Mutating a minibinder against a DUF3558 protein

The target is a DUF3558 domain-containing protein from Actinoallomurus.

Target sequence: MNTRSQARFKHAPAGCWLLSQAQVQVYVPGAGSESSLEGAACTWEKATGDDGAGRVHVYVETFDRSTVKDAKDQYEIRRRQADEPGTTIIPLSIGDESFMACSASKGSAGSCESYTRLSNQVFRVEFESFEVRNVRDPASVVRTLTAQAAQHLSQAGR

Starting binder: MSRYRFVSVPVVAREDGRFTVVAVPEEAYRKLAIDRHGYMLVRLGNDPALFARSVEAEPDGDNWRLWLARFKAEPGETVEIAVR

Predicted structure:
């Protein structure tokens, strides 16, 4: 892997751009996108369960950096931040470097998040479910959505 | 670039090995740059800002205690949080 290369991207895309409604709809049916944090973040969330107390959501955030080095530094900070008790770290073969962190939460089916660097861009994808009857594996969801987001980003910055 | 101001607040606890608890003065709490899902920008020292999630908040005297997921800092440290 070439960790020192010229920056490919002039600006981070909006978080809501990285994944389409159709891609997210598979996992969070009926939820619309909600842009926040000046466009850097996007959330799709839906109340679930018989009493509406459950939640299922997908979250995406993006960061632009002017150099590949700054993006690597951001990635490494996030990687160190993910090292918490009860968290499983799984390397992913997506982008220039990527990992997924999965944890069990009290009262939830579980959550996973990924962090991916592609050149001078870093993005995070998160899936979390607090529904007892959720049959989706959070790791599988995050891996799929991360690959889709990375593909979108790669095509934009080629 | 950034349109946020940052204010310094103390870390008062780590809970369940996963949450960083900060004490936010009432004035800063009212101006938090936070979305309705609890996502907000935080910063430790000279590190780049990170998104964390406030999963719970409760009043504590003249302060609010915020439980931050996805962000590690130790009691005794000071972190910066974004306000509008």
């Amino acid at each position: 892997m070439n960790t020192r290369s010229q920056a490919r991207f002039k600006h981070a895309p909006a978080g809501c751009w990285l994944l389409s409604q159709a891609q997210v709809q598979v996992y969070v049916p009926g939820a619309g996108s909600e842009s926040s944090l000046e466009g850097a973040a996007c959330t799709w969330e839906k109340a679930t369960g018989d009493d509406g107390a459950g939640r299922v959501h997908v979250y995406v955030e993006t960061f632009d950096r002017s150099t590949v080095k700054d993006a690597k530094d951001q990635y490494e900070i996030r990687r160190r931040q993910a090292d918490e008790p009860g968290t499983t770290i799984i390397p992913l073969s997506i982008g220039d470097e990527s990992f997924m962190a999965c944890s069990a939460s009290k009262g939830s089916a579980g959550s996973c998040e990924s962090y991916t660097r592609l050149s001078n861009q870093v993005f995070r994808v998160e899936f979390e479910s607090f529904e007892v009857r959720n049959v989706r594996d959070p790791a599988s969801v995050v891996r799929t959505l991360t690959a889709q987001a990375a593909q979108h980003l790669s095509q934009a910055g080629r | 670039m950034s349109r946020y101001r940052f204010v310094s607040v103390p870390v008062v606890a780590r809970e369940d090995g996963r949450f960083t608890v900060v004490a936010v003065p009432e004035e800063a709490y009212r101006k938090l740059a936070i979305d309705r899902h609890g996502y907000m920008l935080v910063r430790l020292g000279n590190d780049p800002a990170l998104f964390a999630r406030s999963v719970e908040a409760e009043p504590d005297g003249d302060n609010w205690r915020l439980w931050l997921a996805r962000f590690k800092a130790e009691p005794g440290e000071t972190v910066e949080i974004a306000v509008r």

All structures and binding effects here are computed estimates that only experiments could confirm.

Step 1 makes R53->Y in the binder, removing a strand arginine that forms a salt bridge with the target's E128. Predicted binding is much weaker than for the starting design, which remains the running best. No reliable docked arrangement emerges, plausibly because neutral tyrosine cannot replace the charge pair.

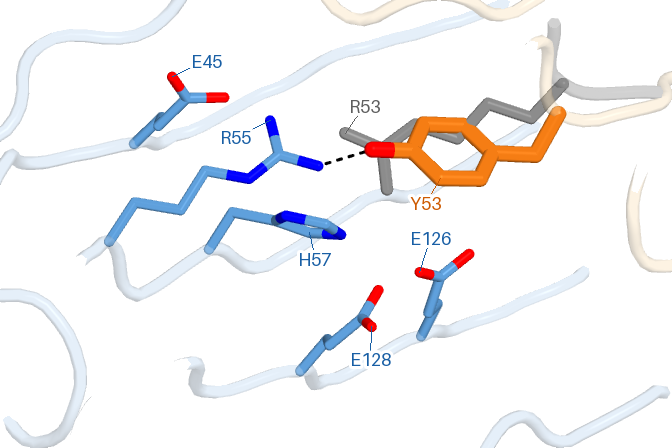
R53->Y near target E45, H57, E126 and E128, with the old side chain gray, the new one orange and target residues blue. These views use one predicted model apiece and draw its polar contacts as dashes; the text goes by what most predictions agree on, which may be fewer bonds.

Step 2 is Y39->R + R53->E. The binder's Y39, on a strand, hydrogen-bonds to target H57 and E126 and lies against Y59, while R53 pairs with E128. The variant ranks far lower, and its placement is uncertain. Glutamate may repel E128, but the lost tyrosine could matter as much.

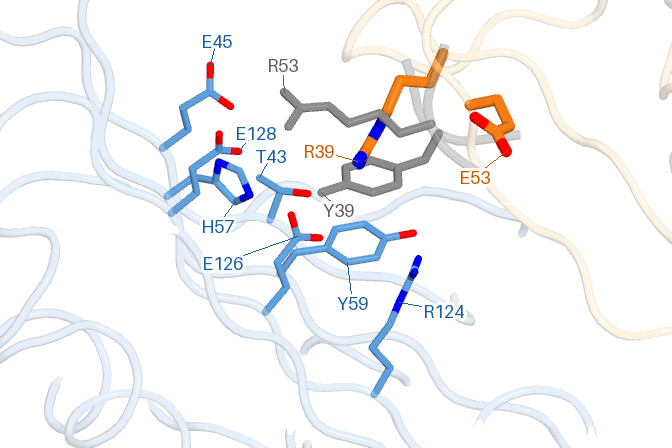
Y39->R + R53->E beside target H57, Y59, E126 and E128.

Step 3, R18->Y + Y39->L, replaces a strand arginine hydrogen-bonded to target S105, along with the same tyrosine. Predicted binding is sharply reduced, leaving no trustworthy model of the complex. Leucine cannot make the tyrosine's hydrogen bonds, though either mutation could be responsible.

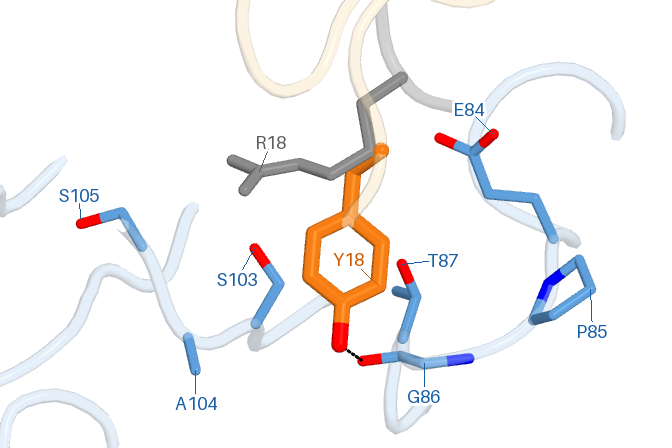
R18->Y near target E84, A104 and S105.

Step 4 tries L50->W, at a strand leucine that nestles against I77, R78 and Q81 of a target helix. This is predicted to destabilize the complex greatly. The new contacts are unresolved, but the site probably needs leucine's shape more than extra hydrophobic bulk.

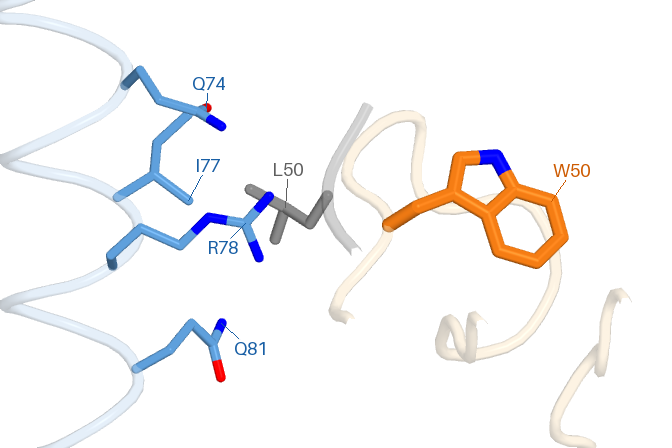
L50->W against target Q74, I77, R78 and Q81.

Step 5 combines L41->F + K72->T. The binder's strand residue L41 has no consistent partner. Its loop residue K72 hydrogen-bonds through its backbone to target Q81, bonds to the backbone of D83 and rests on E84. The result is a poorer predicted binder. F41 reaches target F63, while T72 bonds only to Q81, so the lost reach toward D83 and E84 may outweigh the aromatic contact.

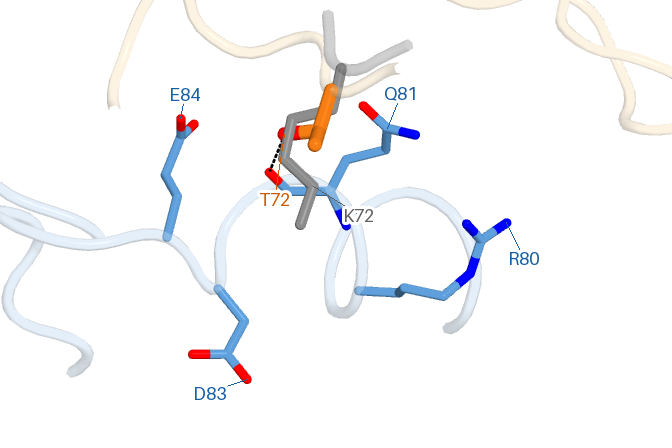
K72->T beside target R80, Q81, D83 and E84.

Step 6 pairs H37->K + K72->T. The binder's loop histidine hydrogen-bonds to target E34 and E45 and sits against T43 and E45, and K72 spans Q81 to E84. Predicted binding is far weaker, with no dependable docking. Lysine might seem suited to glutamates, yet it may fit less well than a compact ring. The threonine prevents a firm attribution.

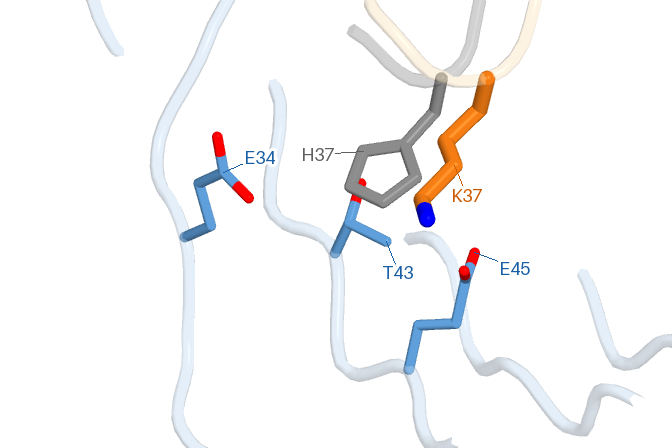
H37->K among target E34, T43 and E45.

Step 7, D35->H, changes a loop aspartate that touches and hydrogen-bonds to target S36. The design ranks much lower and has no clear position on the target. The larger, mostly neutral ring may be unable to reproduce the carboxylate's hydrogen bond.

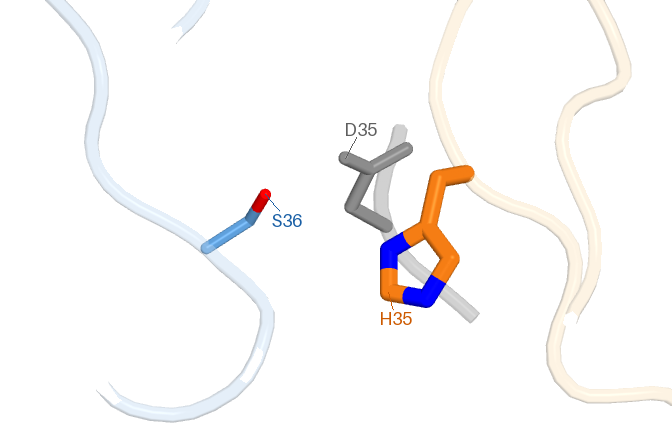
D35->H next to target S36.

Step 8 makes D35->A, at the same partner of target S36. Predicted binding is greatly reduced, again without a credible complex. Since a smaller residue fares like a larger one, the likely cause is loss of the carboxylate rather than crowding.

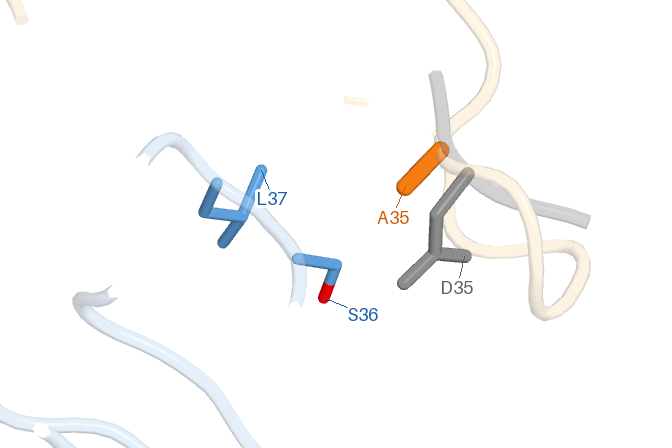
D35->A next to target S36 and L37.

Step 9 is Y4->R, in a binder loop that only grazes target L37 and E38. This is a much poorer predicted binder, with no settled placement. Such faint contacts do not explain the loss.

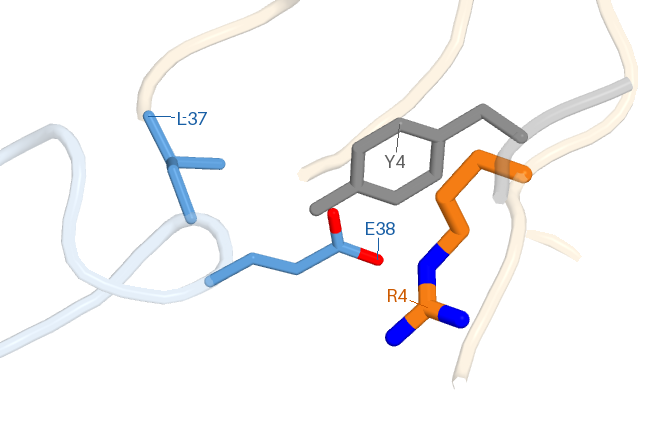
Y4->R laid onto the earlier design's pose, near target L37 and E38.

Step 10 brings A49->G + K72->E. The binder's loop alanine just brushes target Q74, and K72 contacts Q81, D83 and E84. The pair is predicted to destabilize the complex severely, and its geometry is uncertain. Glutamate could be repelled by the target's acidic loop, or glycine could loosen the binder's backbone.

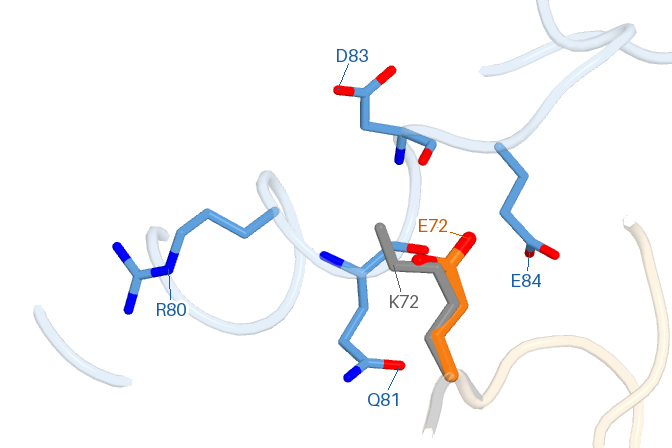
K72->E laid onto the earlier design's pose, near target Q81, D83 and E84.

Step 11 is L50->E + R70->A. L50 lies on the target helix, while the binder's loop residue R70 forms salt bridges with target E113 and E126 and a backbone hydrogen bond to R78. Predicted binding is much weaker, and docking is unreliable. Charging a hydrophobic contact and deleting the salt bridges could each be costly.

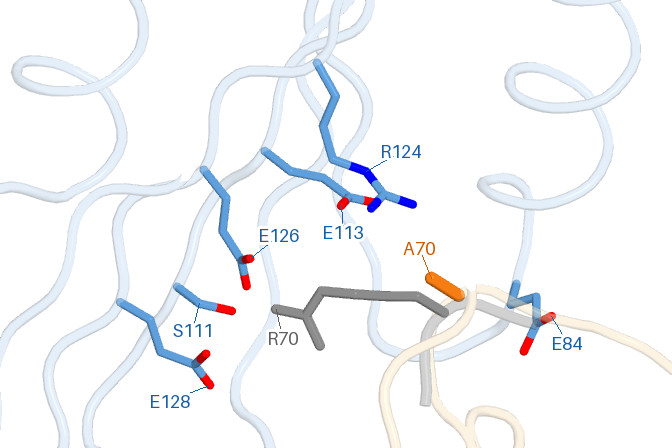
R70->A near target E113, R124 and E126.

Step 12, L41->N + L50->M, alters a leucine without a regular partner and the one against target I77, R78 and Q81. It ranks far lower, with no convincing bound model. Flexible methionine may not match leucine's branched shape, or polar asparagine may disturb the binder's strand.

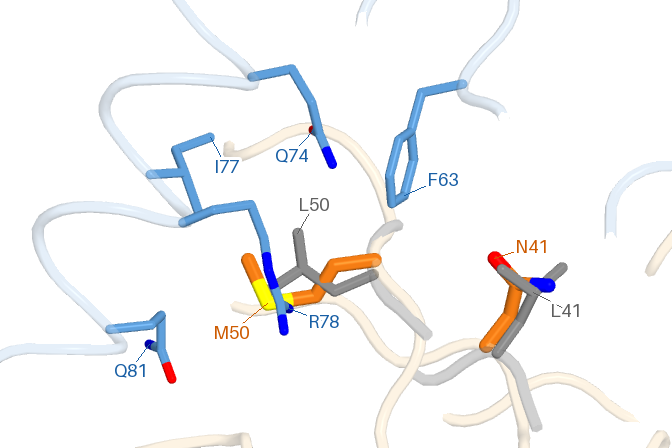
L41->N + L50->M near target F63, I77, R78 and Q81.

Step 13 makes R36->Q + K72->A. The binder's loop residue R36 leans on target E34 and forms a salt bridge with it, and K72 reaches D83 and E84. Predicted binding is reduced, and the new contacts cannot be assigned. Each mutation removes a positive charge beside acidic residues, so both may contribute.

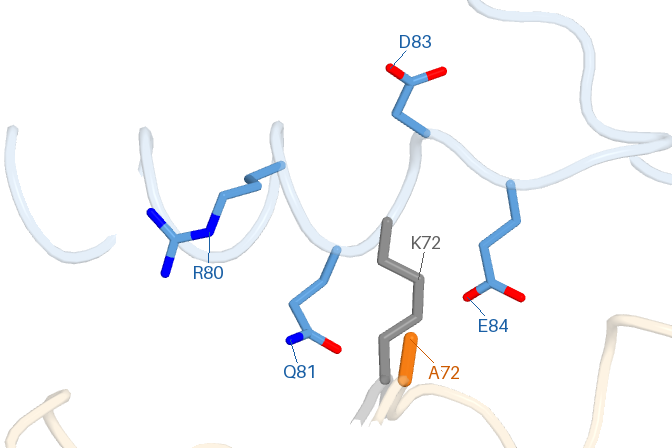
K72->A beside target Q81, D83 and E84.

Step 14 tries G38->N, at a strand glycine with no lasting target contact. The variant ranks lower and lacks a well-defined placement. Contacts offer no explanation, although glycine may allow a backbone shape that positions the binder's H37 and Y39.

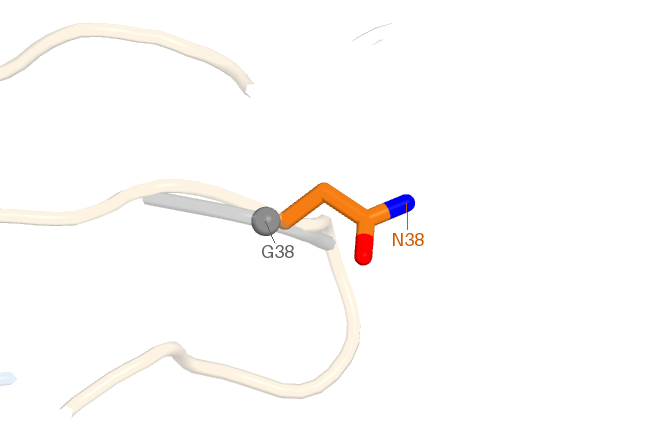
G38->N, with no target residue close enough to draw.

Step 15 is Y39->S, at the tyrosine that meets target H57, Y59 and E126. Predicted binding is far weaker, with no secure docking. Serine keeps a hydroxyl but probably cannot reach the same partners. Together with the arginine and leucine variants, this suggests a need for both ring and hydroxyl.

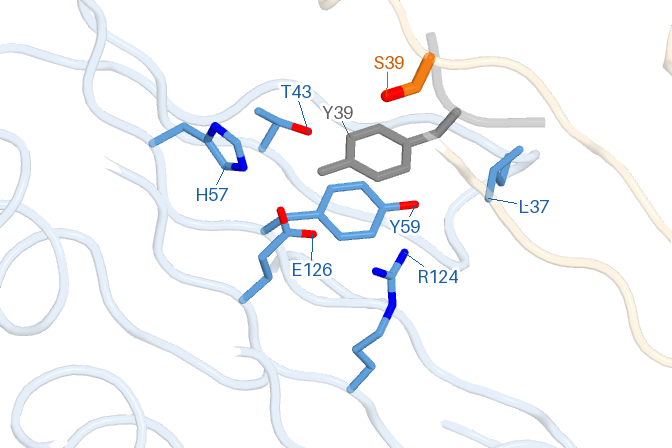
Y39->S near target H57, Y59 and E126.

Step 16 applies A49->E + K72->R to the still unaltered starting design, where A49 skims target Q74 and K72 contacts Q81, D83 and E84. Predicted binding is improved, and this becomes the running best. E49 lies against target F63, forms a salt bridge with R65 and hydrogen-bonds through its backbone to Q74. R72 keeps the Q81 and E84 contacts but bonds to the backbone of R80 instead of D83. The binder's L41 and P48 also settle against F63 and Q74, respectively. A broader contact patch probably helps, though the two mutations cannot be credited separately.

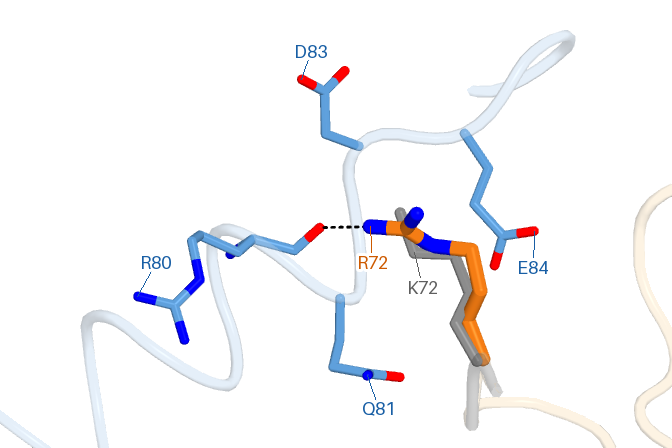
K72->R beside target R80, Q81, D83 and E84.

Step 17 makes E49->Q in the new running best, where the glutamate engages target F63, R65 and Q74. This is predicted to destabilize the complex strongly, leaving no reliable arrangement, and E49 is retained. Glutamine is similar in size but neutral, which suggests that the negative charge near R65 matters.

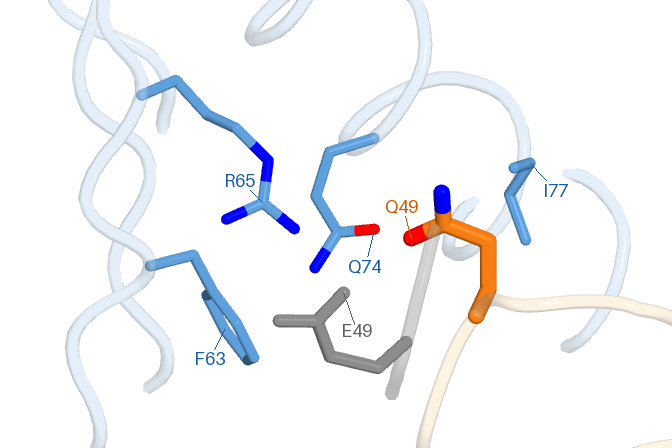
E49->Q near target F63, R65 and Q74.

Step 18, F51->I, changes a strand phenylalanine that contacts target L37, E61 and F63 and hydrogen-bonds through its backbone to R78. The variant is a better predicted binder and becomes the running best. I51 keeps these contacts and adds a backbone hydrogen bond to target R124, while the binder's R72 now bonds to the backbone of D83. The smaller, strand-favoring side chain may let the backbone sit closer.

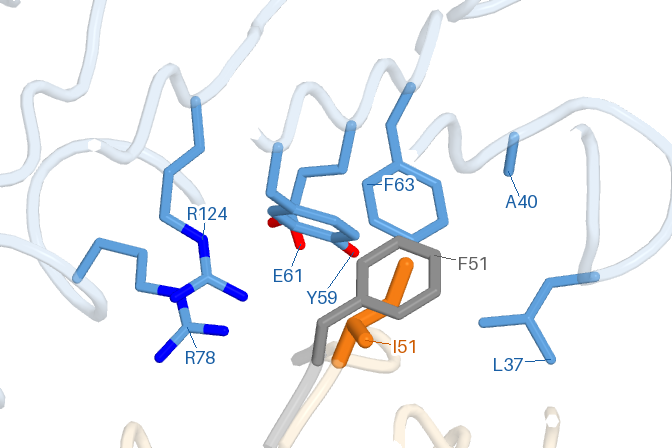
F51->I among target L37, E61, F63, R78 and R124.

The best design overall carries A49->E + F51->I + K72->R. It ranks far higher than the start, and its interface is modelled with confidence.

Final binder: MSRYRFVSVPVVAREDGRFTVVAVPEEAYRKLAIDRHGYMLVRLGNDPELIARSVEAEPDGDNWRLWLARFRAEPGETVEIAVR

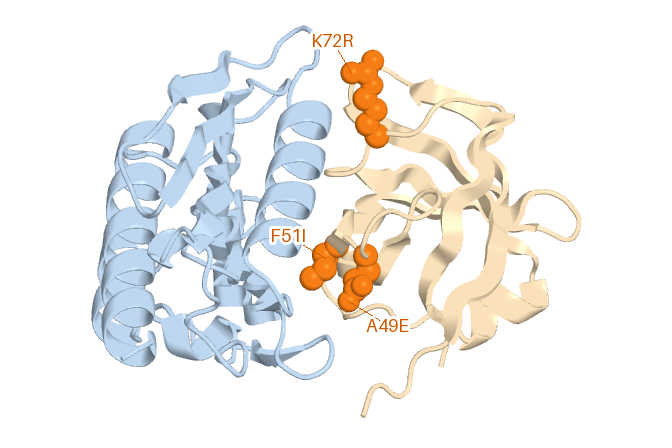
The final complex, with the target pale blue, the binder pale orange and the changed side chains as orange spheres.

The predictions favor a binder with well-fitted hydrophobic residues flanked by specific polar contacts. Leucine at binder position 50 suits the target helix at I77, R78 and Q81, and isoleucine at 51 suits the patch of L37, E61 and F63. Tyrosine at 39 bridges target H57, Y59 and E126, and aspartate at 35 pairs with S36. Glutamate is favored at 49, although its salt bridge to target R65 does not persist in the final model.

The target's acidic surface appears to want arginine at binder position 53, facing E128. Combined mutations give less direct support for R70 against target E113 and E126, R36 and H37 against E34 and E45, and a long basic side chain at 72 near E84. The predictions discourage extra bulk at 50, loss of charge at 35, 49 or 53, and shortening Y39. They also caution against treating the binder's Y4 and G38 as free positions merely because they make little contact.